# Side-chain preferences of a nanobody against a DUF6508 protein

The target, a DUF6508 domain-containing protein from Peptoniphilus: MYESLTKYLDVFKEDGYGRWIIDEKEVHFPYVNYDEAVRNFLGDVMAFVDAHEEMDLKRYSLILEDLGIEMSTEAMAEADPEVLDGQAVMALIVASMRGERFCDGFLLRLLNEGCVVKWLKRLKEIDGNERASNRRTI

The starting nanobody: EVQLQESGGGLVQAGGSLRLSCAASGSLSRFSTLGWYRQAPGKQREVVAVIVIDGILLYVDSVKGRFTISRDNAKNTVYLQMNSLKPEDTAVYYCNVRPFGNKGRNEWGKGTLVTVSS

In silico complex, binder last:
């Protein structure tokens, strides 16, 4: 189910997600220029959201609110993915992407802290458990 | 709304040092970025140094190695230590803070004049 996203576990490394841009001549405020792998990942997240309307991921902020997870880098990083289902983990991923609108560097912090990789690992675990459960019916 | 008050500007000889202070009326923890900007006469306001959400310090090339930005959360104050000052550093220096959210208000101080004589 999540393979289009969990494939990025083979791509994402401990660094190299993006760079802060500060230039006195071209920009008034610093921003992050994300690497191609991150941009491709974000595109695949949006494609996943569009393909899975039943998960209601456009309402990611409400999903997090119902779980008692504040939309801050601190609270999202502290959430334990081992107790979260696929909808909740996807809401964290979507929220991390959308958080860049609220604060430059929001996504970069979560990437550098290993949070996105941790969430992708949980999605891969969920896929593995679902395959094991489906096979036992033979 | 937060209010910002810069201080520490003045006249200094080339090669000298100044320390600018920006006192905020509220907690600095509410801001995603804290920064110093400057505007020379007849020029656009330009970025000098910024603290971003990870506590990462960013500097424009023209001030790297000479200027240091820092913060004191207990005093709600942002600092700019300016060493090895040059006449081209002459400008009005402004403190700026950006709240979380891209549509949040940017808050600017009124500025403090720094004049570097040759």
């Amino acid at each position: 189910m999540y393979e289009s996203l969990t494939k990025y576990l083979d791509v994402f490394k401990e660094d190299g997600y993006g760079r802060w841009i500060i230039d006195e001549k071209e920009v008034h405020f610093p921003y992050v220029n994300y690497d191609e792998a991150v941009r491709n990942f974000l595109g695949d997240v949006m494609a996943f959201v569009d393909a899975h309307e039943e998960m209601d991921l456009k309402r990611y902020s409400l999903i997090l609110e119902d779980l008692g997870i504040e939309m801050s880098t601190e609270a999202m990083a502290e959430a334990d993915p081992e107790v979260l289902d696929g909808q909740a983990v996807m809401a964290l991923i979507v929220a991390s992407m959308r958080g860049e609108r609220f604060c430059d560097g929001f996504l970069l912090r979560l990437l550098n802290e290993g949070c996105v990789v941790k969430w992708l690992k949980r999605l891969k675990e969920i896929d593995g458990n679902e395959r094991a459960s489906n096979r036992r019916t033979i | 709304e937060v209010q910002l008050q810069e201080s520490g500007g003045g006249l200094v000889q080339a090669g000298g040092s100044l320390r600018l202070s920006c006192a905020a009326s509220g907690s600095l923890s509410r801001f995603s970025t804290l920064g110093w900007y400057r505007q020379a006469p007849g020029k656009q306001r330009e970025v000098v140094a910024v603290i971003v959400i990870d506590g990462i310090l960013l500097y424009v090339d023209s001030v790297k190695g000479r200027f240091t930005i820092s913060r004191d959360n207990a005093k709600n104050t942002v600092y700019l230590q300016m060493n090895s000052l040059k006449p081209e550093d002459t400008a009005v220096y402004y403190c700026n803070v950006r709240p979380f959210g891209n549509k949040g208000r940017n808050e600017w101080g009124k500025g403090t004049l720094v004049t570097v004589s040759s």

The site consists mostly of loops, flanked by a strand bearing Trp20 and helical residues including Phe102 and Arg109. Initially, binder Val52 and Leu58 rest on target Trp20, while binder Tyr37, Arg98, Asn106 and Trp108 surround target Phe29. Binder Asp54 and Arg98 form salt bridges with target Arg109 and Asp104, respectively.

Numbering is sequential along each chain and follows no antibody scheme. All structures are computed, so every effect on binding is a prediction rather than a measurement.

## 1. V52Y + N106G

This variant is predicted to destabilize the complex greatly. No reliable pose remains to show what becomes of the contacts with target Trp20 and Phe29. Tyrosine may crowd the former, while glycine removes a side chain from the latter.

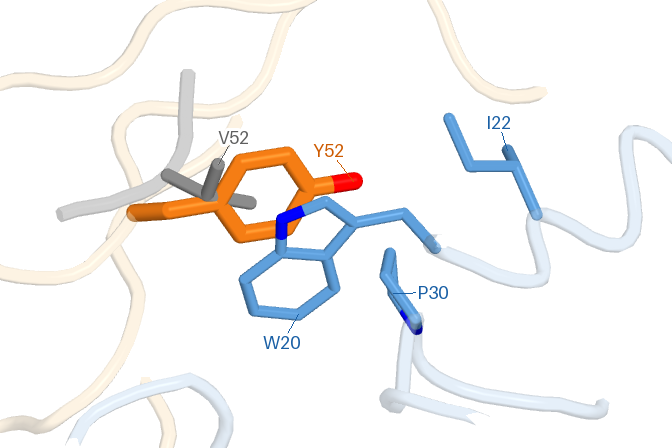
V52Y beside target Trp20, Ile22 and Pro30, with the old side chain gray, the new one orange and target residues blue. Only one of the repeated predictions is pictured each time, with dashes for its possible hydrogen bonds; the text counts only contacts that most of the models share.

## 2. I56T + F100A

Together these edits are predicted to stabilize the complex, and they enter the working design. Binder residue 56 gives up a marginal contact with target Trp20, and Ala100 only grazes target Phe102 and Cys103, where phenylalanine lay against the cysteine. Target Arg109 trades its salt bridge for a hydrogen bond to the backbone of binder Ile53. Both hydrophobic side chains appear dispensable, although the gain has no obvious source.

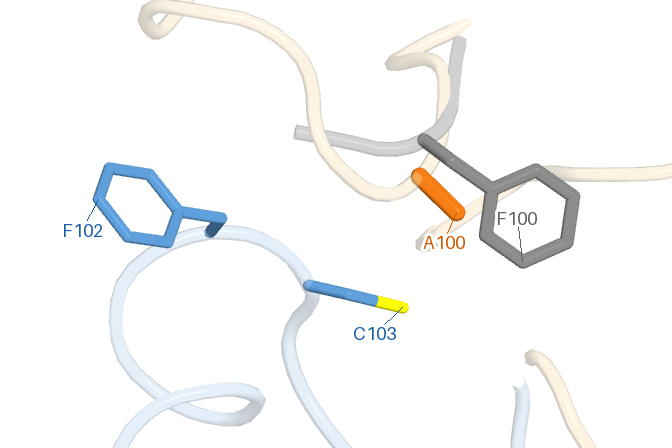
F100A near target Phe102 and Cys103.

## 3. V52R + A100L

Strong destabilization is predicted for this pair, and the binder cannot be placed with confidence. Arginine may be too long and charged for valine's place on target Trp20, though leucine also adds bulk near target Phe102 and Cys103.

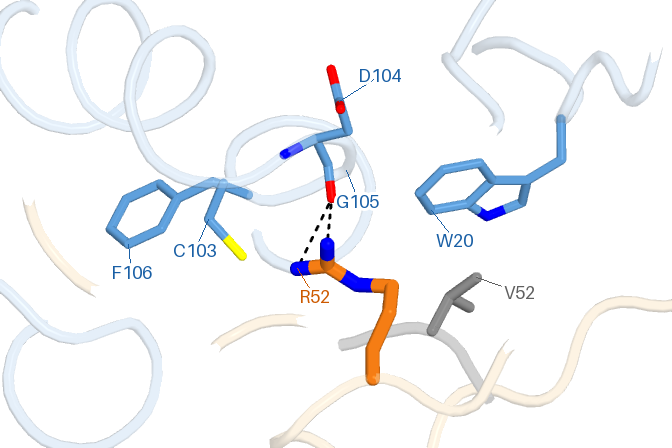
V52R with target Trp20, Cys103 and Asp104.

## 4. S32K + Y59F

The variant is predicted to destabilize the complex severely. In the working design, binder Ser32 touches target Cys103 and hydrogen-bonds to the Asp104 backbone, whereas binder Tyr59 only brushes target Ile22. The new pose is uncertain, but lysine plausibly overfills the serine's position.

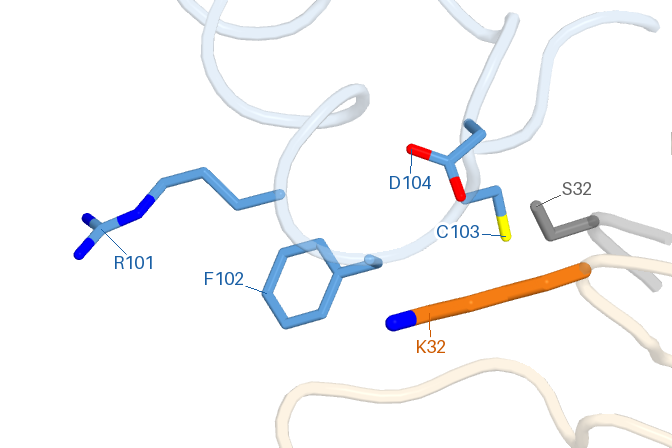
S32K beside target residues Arg101 to Asp104.

## 5. D54V + N102L

Predicted stability is essentially unchanged, so neither edit is kept. In a shifted pose, binder Leu102 lies against target Phe102, which asparagine scarcely reached. Binder Val54 meets target Gly105 and replaces aspartate's packing on target Arg109 with a backbone hydrogen bond, while binder Ile53 loses both corresponding contacts. Gains and losses seem to cancel.

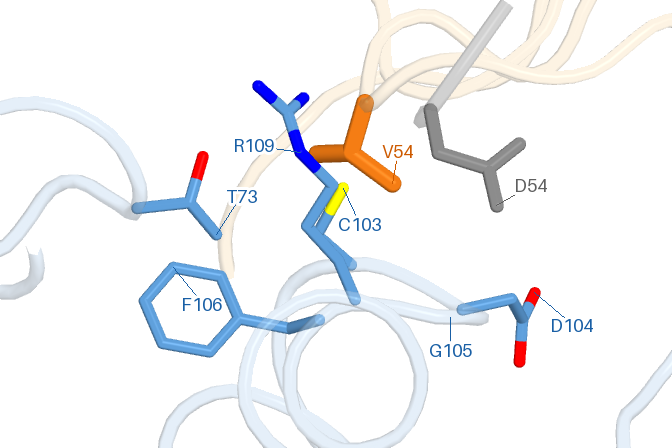
D54V with target Gly105, Phe106 and Arg109.

## 6. T33Q + I53L

These edits are predicted to stabilize the complex and are carried forward. Binder Gln33 hydrogen-bonds to the backbone of target Pro30, whereas the shorter threonine had no steady partner. Binder Leu53 retains only a light touch on target Cys103, giving up isoleucine's contacts with Gly105, Phe106 and Arg109.

The pose shifts, and target Arg109 now pairs with binder Asp54 and hydrogen-bonds to binder Thr56. The added polar contacts may outweigh the lost packing.

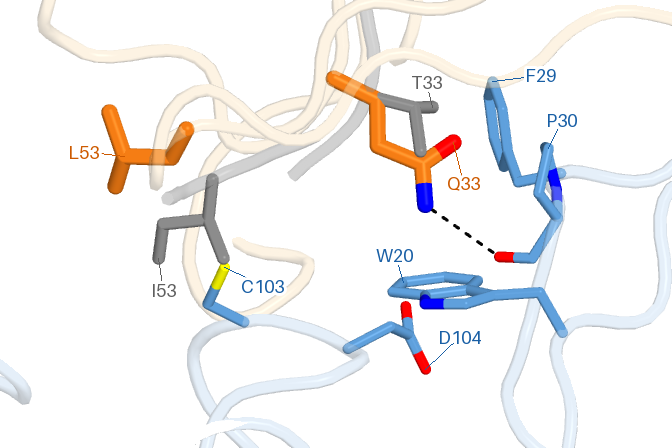
I53L and T33Q near target Trp20, Pro30 and Cys103, with the old binder laid onto the new pose.

## 7. T56S + L58Y

A large destabilization is predicted, with no dependable pose. Binder Leu58 had spanned target Trp20 and Pro30, where a rigid aromatic ring may fit poorly. Serine retains a hydroxyl, but whether it preserves threonine's bond to target Arg109 is unknown.

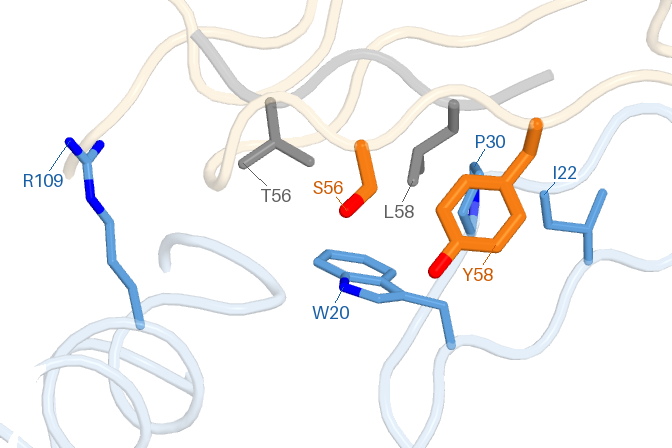
L58Y and T56S with target Trp20, Pro30 and Arg109.

## 8. Y59G + V97I

This pair is predicted to destabilize the complex markedly. As before, binder residue 59 skims target Ile22 and binder residue 97 has no steady contact. Yet binder Asp54 and Thr56 lose their bonds to target Arg109, suggesting an indirect effect, perhaps glycine loosening CDR2.

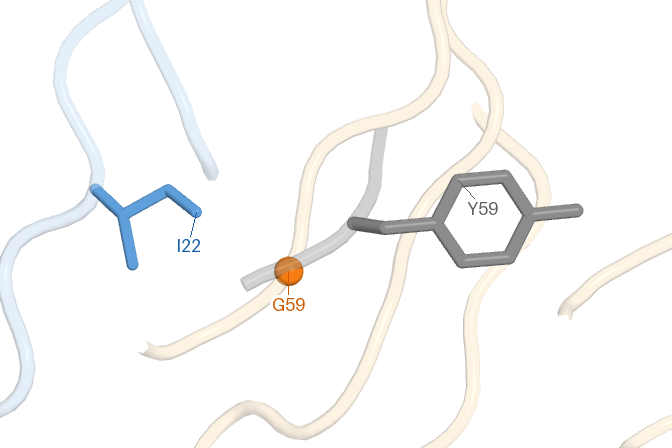
Y59G beside target Ile22.

## 9. V52Y + R98M

The complex is predicted to be much less stable, and no convincing pose emerges. Methionine cannot reproduce the salt bridge from binder Arg98 to target Asp104, and tyrosine again introduces bulk where valine met target Trp20. Either edit could be responsible.

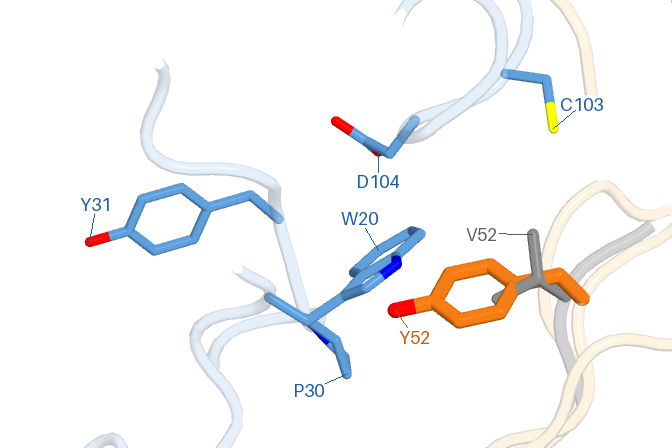
V52Y near target Trp20, Pro30 and Asp104, with the variant laid onto the earlier pose.

## 10. R30G + V52T

This variant is predicted to stabilize the complex and becomes the working design. Binder residue 30 has no steady target contact in either form, and Thr52, similar to valine in shape, stays against target Trp20.

Binder Ser32 and Gln33 gain hydrogen bonds to target Asp104, while binder Gly101 loses its backbone bond to target Phe102. The network around the aspartate may explain the gain, but neither edit can be credited alone.

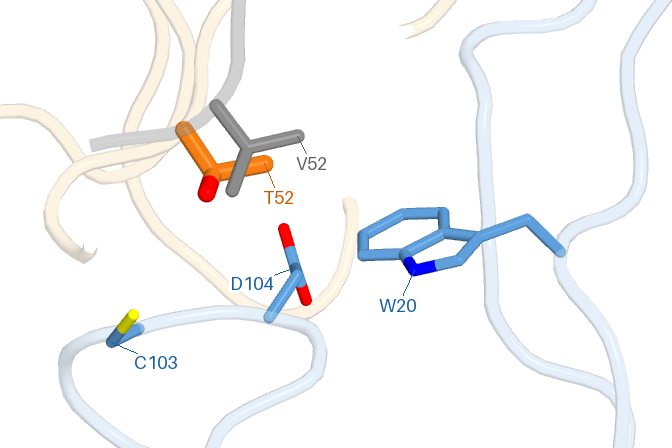
V52T with target Trp20, Cys103 and Asp104.

## 11. S32D + L53I

The prediction is a sharp destabilization. As the pose shifts, binder residue 53 moves from target Cys103 to Gly105 and Arg109. Binder Asp32 touches target Cys103 but lacks serine's hydrogen bonds to target Asp104, which also loses binder Gln33. Repulsion between the two carboxylates is a plausible contributor.

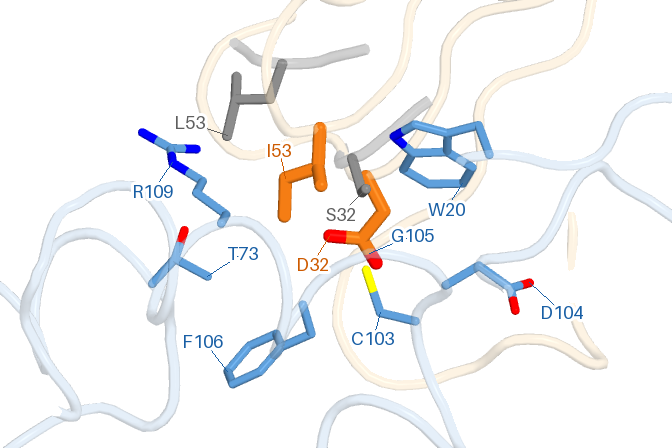
L53I and S32D near target Cys103, Asp104 and Arg109, with the old binder laid onto the new pose.

## 12. L58V + A100V

Introducing both valines is predicted to destabilize the complex greatly. Binder Val58 keeps target Trp20 but exchanges Pro30 for Ile22. Binder Val100 contacts only target Phe102, where alanine also reached Arg101 and Cys103. Target Asp104 loses hydrogen bonds to binder Ser32 and Gly101, suggesting that the altered shapes disturb neighboring contacts.

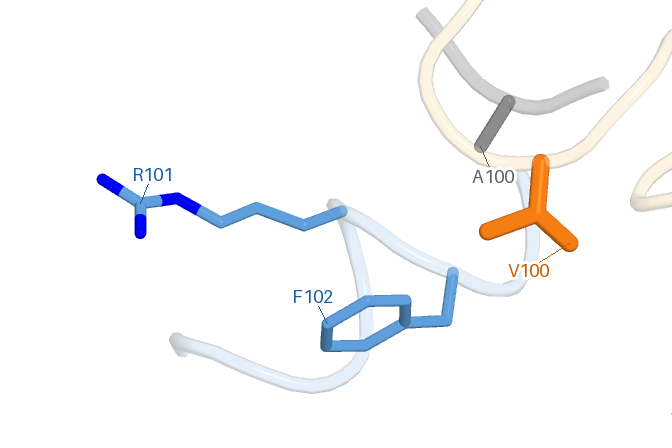
A100V beside target Arg101 and Phe102, with the old binder laid onto the new pose.

## 13. D54T + G55W

These edits are predicted to destabilize the complex strongly. Binder Thr54 keeps the backbone hydrogen bond to target Arg109 but has no charge for the salt bridge, and tryptophan, like glycine, hardly touches that arginine. Binder Ser32 and Gln33 also release target Asp104, so the cost may be spread over both polar clusters.

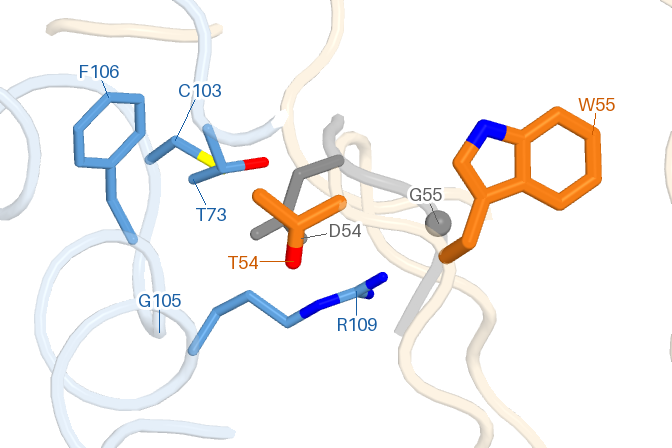
D54T and G55W with target Cys103, Phe106 and Arg109.

## 14. L58R + R98N

Severe destabilization is predicted, leaving the pose unresolved. The first edit puts a charge where leucine covered target Trp20 and Pro30. The second removes the arginine that lay along target Phe29 and paired with Asp104. Both are plausibly costly.

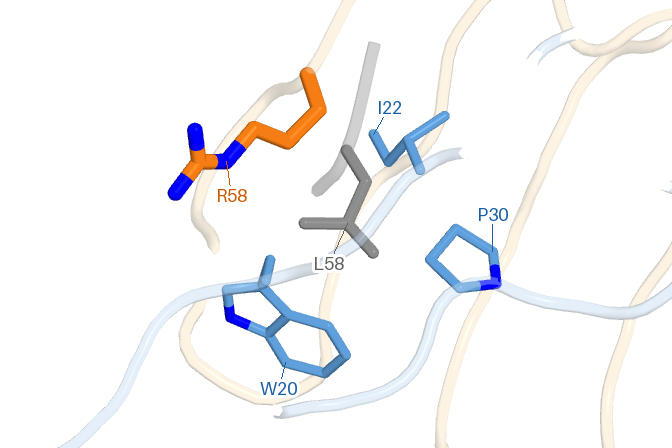
L58R near target Trp20, Ile22 and Pro30.

## 15. L58N + Y59H

This combination is predicted to destabilize the complex greatly and yields no trustworthy pose. Since binder Tyr59 only grazed target Ile22, the likelier cause is the loss of leucine's nonpolar surface against target Trp20 and Pro30, although histidine could act indirectly.

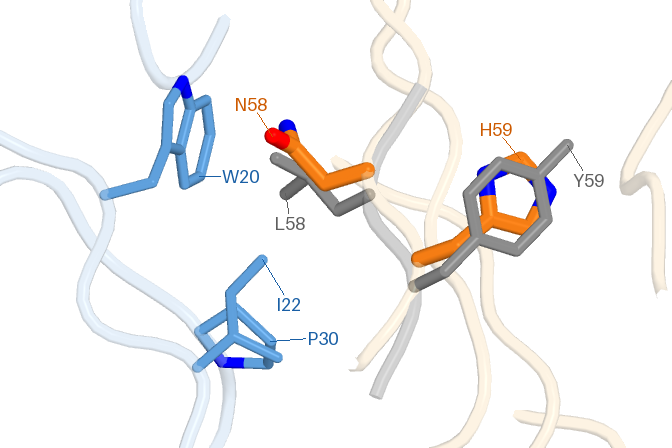
L58N and Y59H beside target Trp20, Ile22 and Pro30.

## 16. T52V + N102D

The variant is predicted to destabilize the complex. Valine preserves the contact with target Trp20, while aspartate loses asparagine's faint touch on target Phe29. Binder Asp54 loses its backbone bond to target Arg109, and binder Thr56 leaves target Trp20. This is consistent with a preference for threonine at binder position 52, but the added charge may also matter.

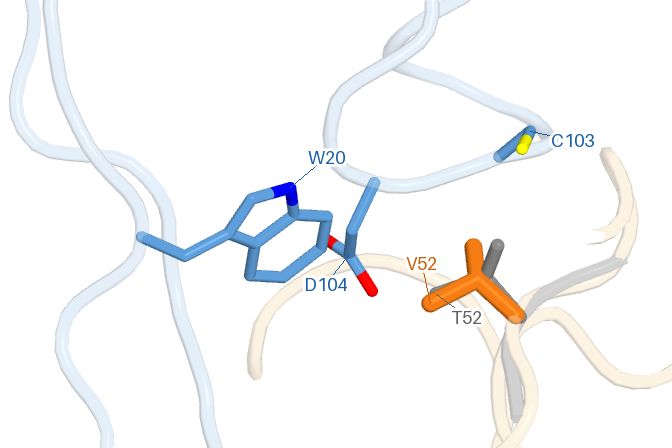
T52V with target Trp20, Cys103 and Asp104.

## 17. S32N + Q33L

A far less stable complex is predicted. Binder Asn32 still bonds to the backbone of target Asp104, but no longer to its side chain. Binder Leu33 merely brushes target Pro30 and Asp104, both of which glutamine hydrogen-bonded. The missing polar bonds probably account for much of the loss.

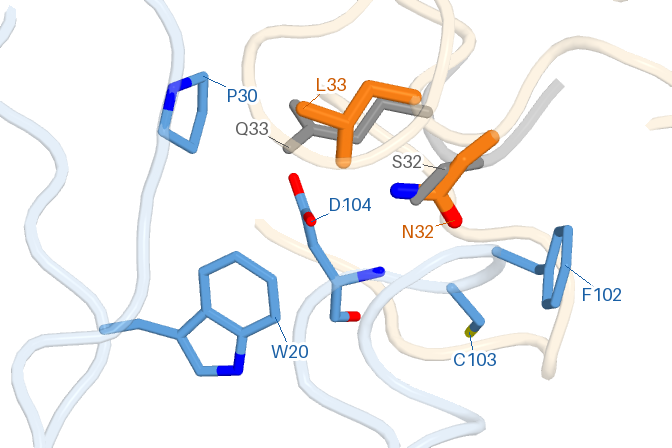
S32N and Q33L near target Pro30, Cys103 and Asp104.

## 18. S32V + N96W

The pair is predicted to destabilize the complex heavily, with no reliable placement of the binder. Valine lacks the hydroxyl that serine offered target Asp104, and tryptophan may crowd target Phe29, which asparagine only skimmed.

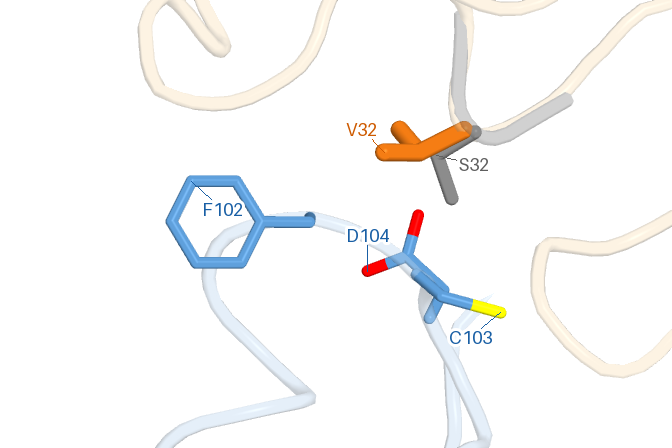
S32V beside target Phe102, Cys103 and Asp104, with the variant laid onto the earlier pose.

## The resulting design and what the target favors

The best design is variant 10, which carries R30G + T33Q + V52T + I53L + I56T + F100A. Its interface is modeled with confidence, and its complex is predicted to be far more stable than the starting one.

Its sequence: EVQLQESGGGLVQAGGSLRLSCAASGSLSGFSQLGWYRQAPGKQREVVAVITLDGTLLYVDSVKGRFTISRDNAKNTVYLQMNSLKPEDTAVYYCNVRPAGNKGRNEWGKGTLVTVSS

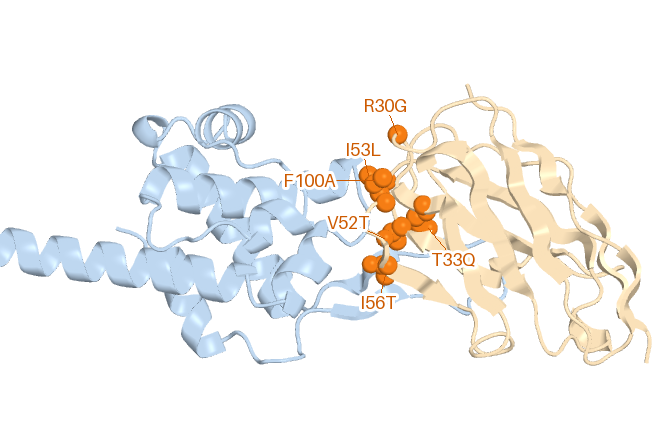
The whole final complex, with the target pale blue, the binder pale orange and side chains that differ from the start as orange spheres.

Because every variant changes two residues, preferences at single positions remain inferences. The predictions favor polar partners around target Asp104: a small hydroxyl at binder position 32, a glutamine at 33 that also reaches the backbone of target Pro30, and a positive arginine at 98. Target Arg109 is served by binder Asp54 and Thr56, although an earlier design lacking that salt bridge tolerates valine at 54.

Nonpolar packing carries much of the rest. Binder Leu58 spans target Trp20 and Pro30, while binder Tyr37 and Trp108, neither of them varied, lie against target Phe29. Compact side chains are favored at binder positions 52 and 100, with threonine against target Trp20 and alanine against target Arg101 to Cys103.

The predictions argue against large side chains at binder position 52, and against replacing binder Ser32, Leu58 or Arg98. They also favor keeping binder Tyr59, since every variant that alters it fares poorly despite its slight contact with the target.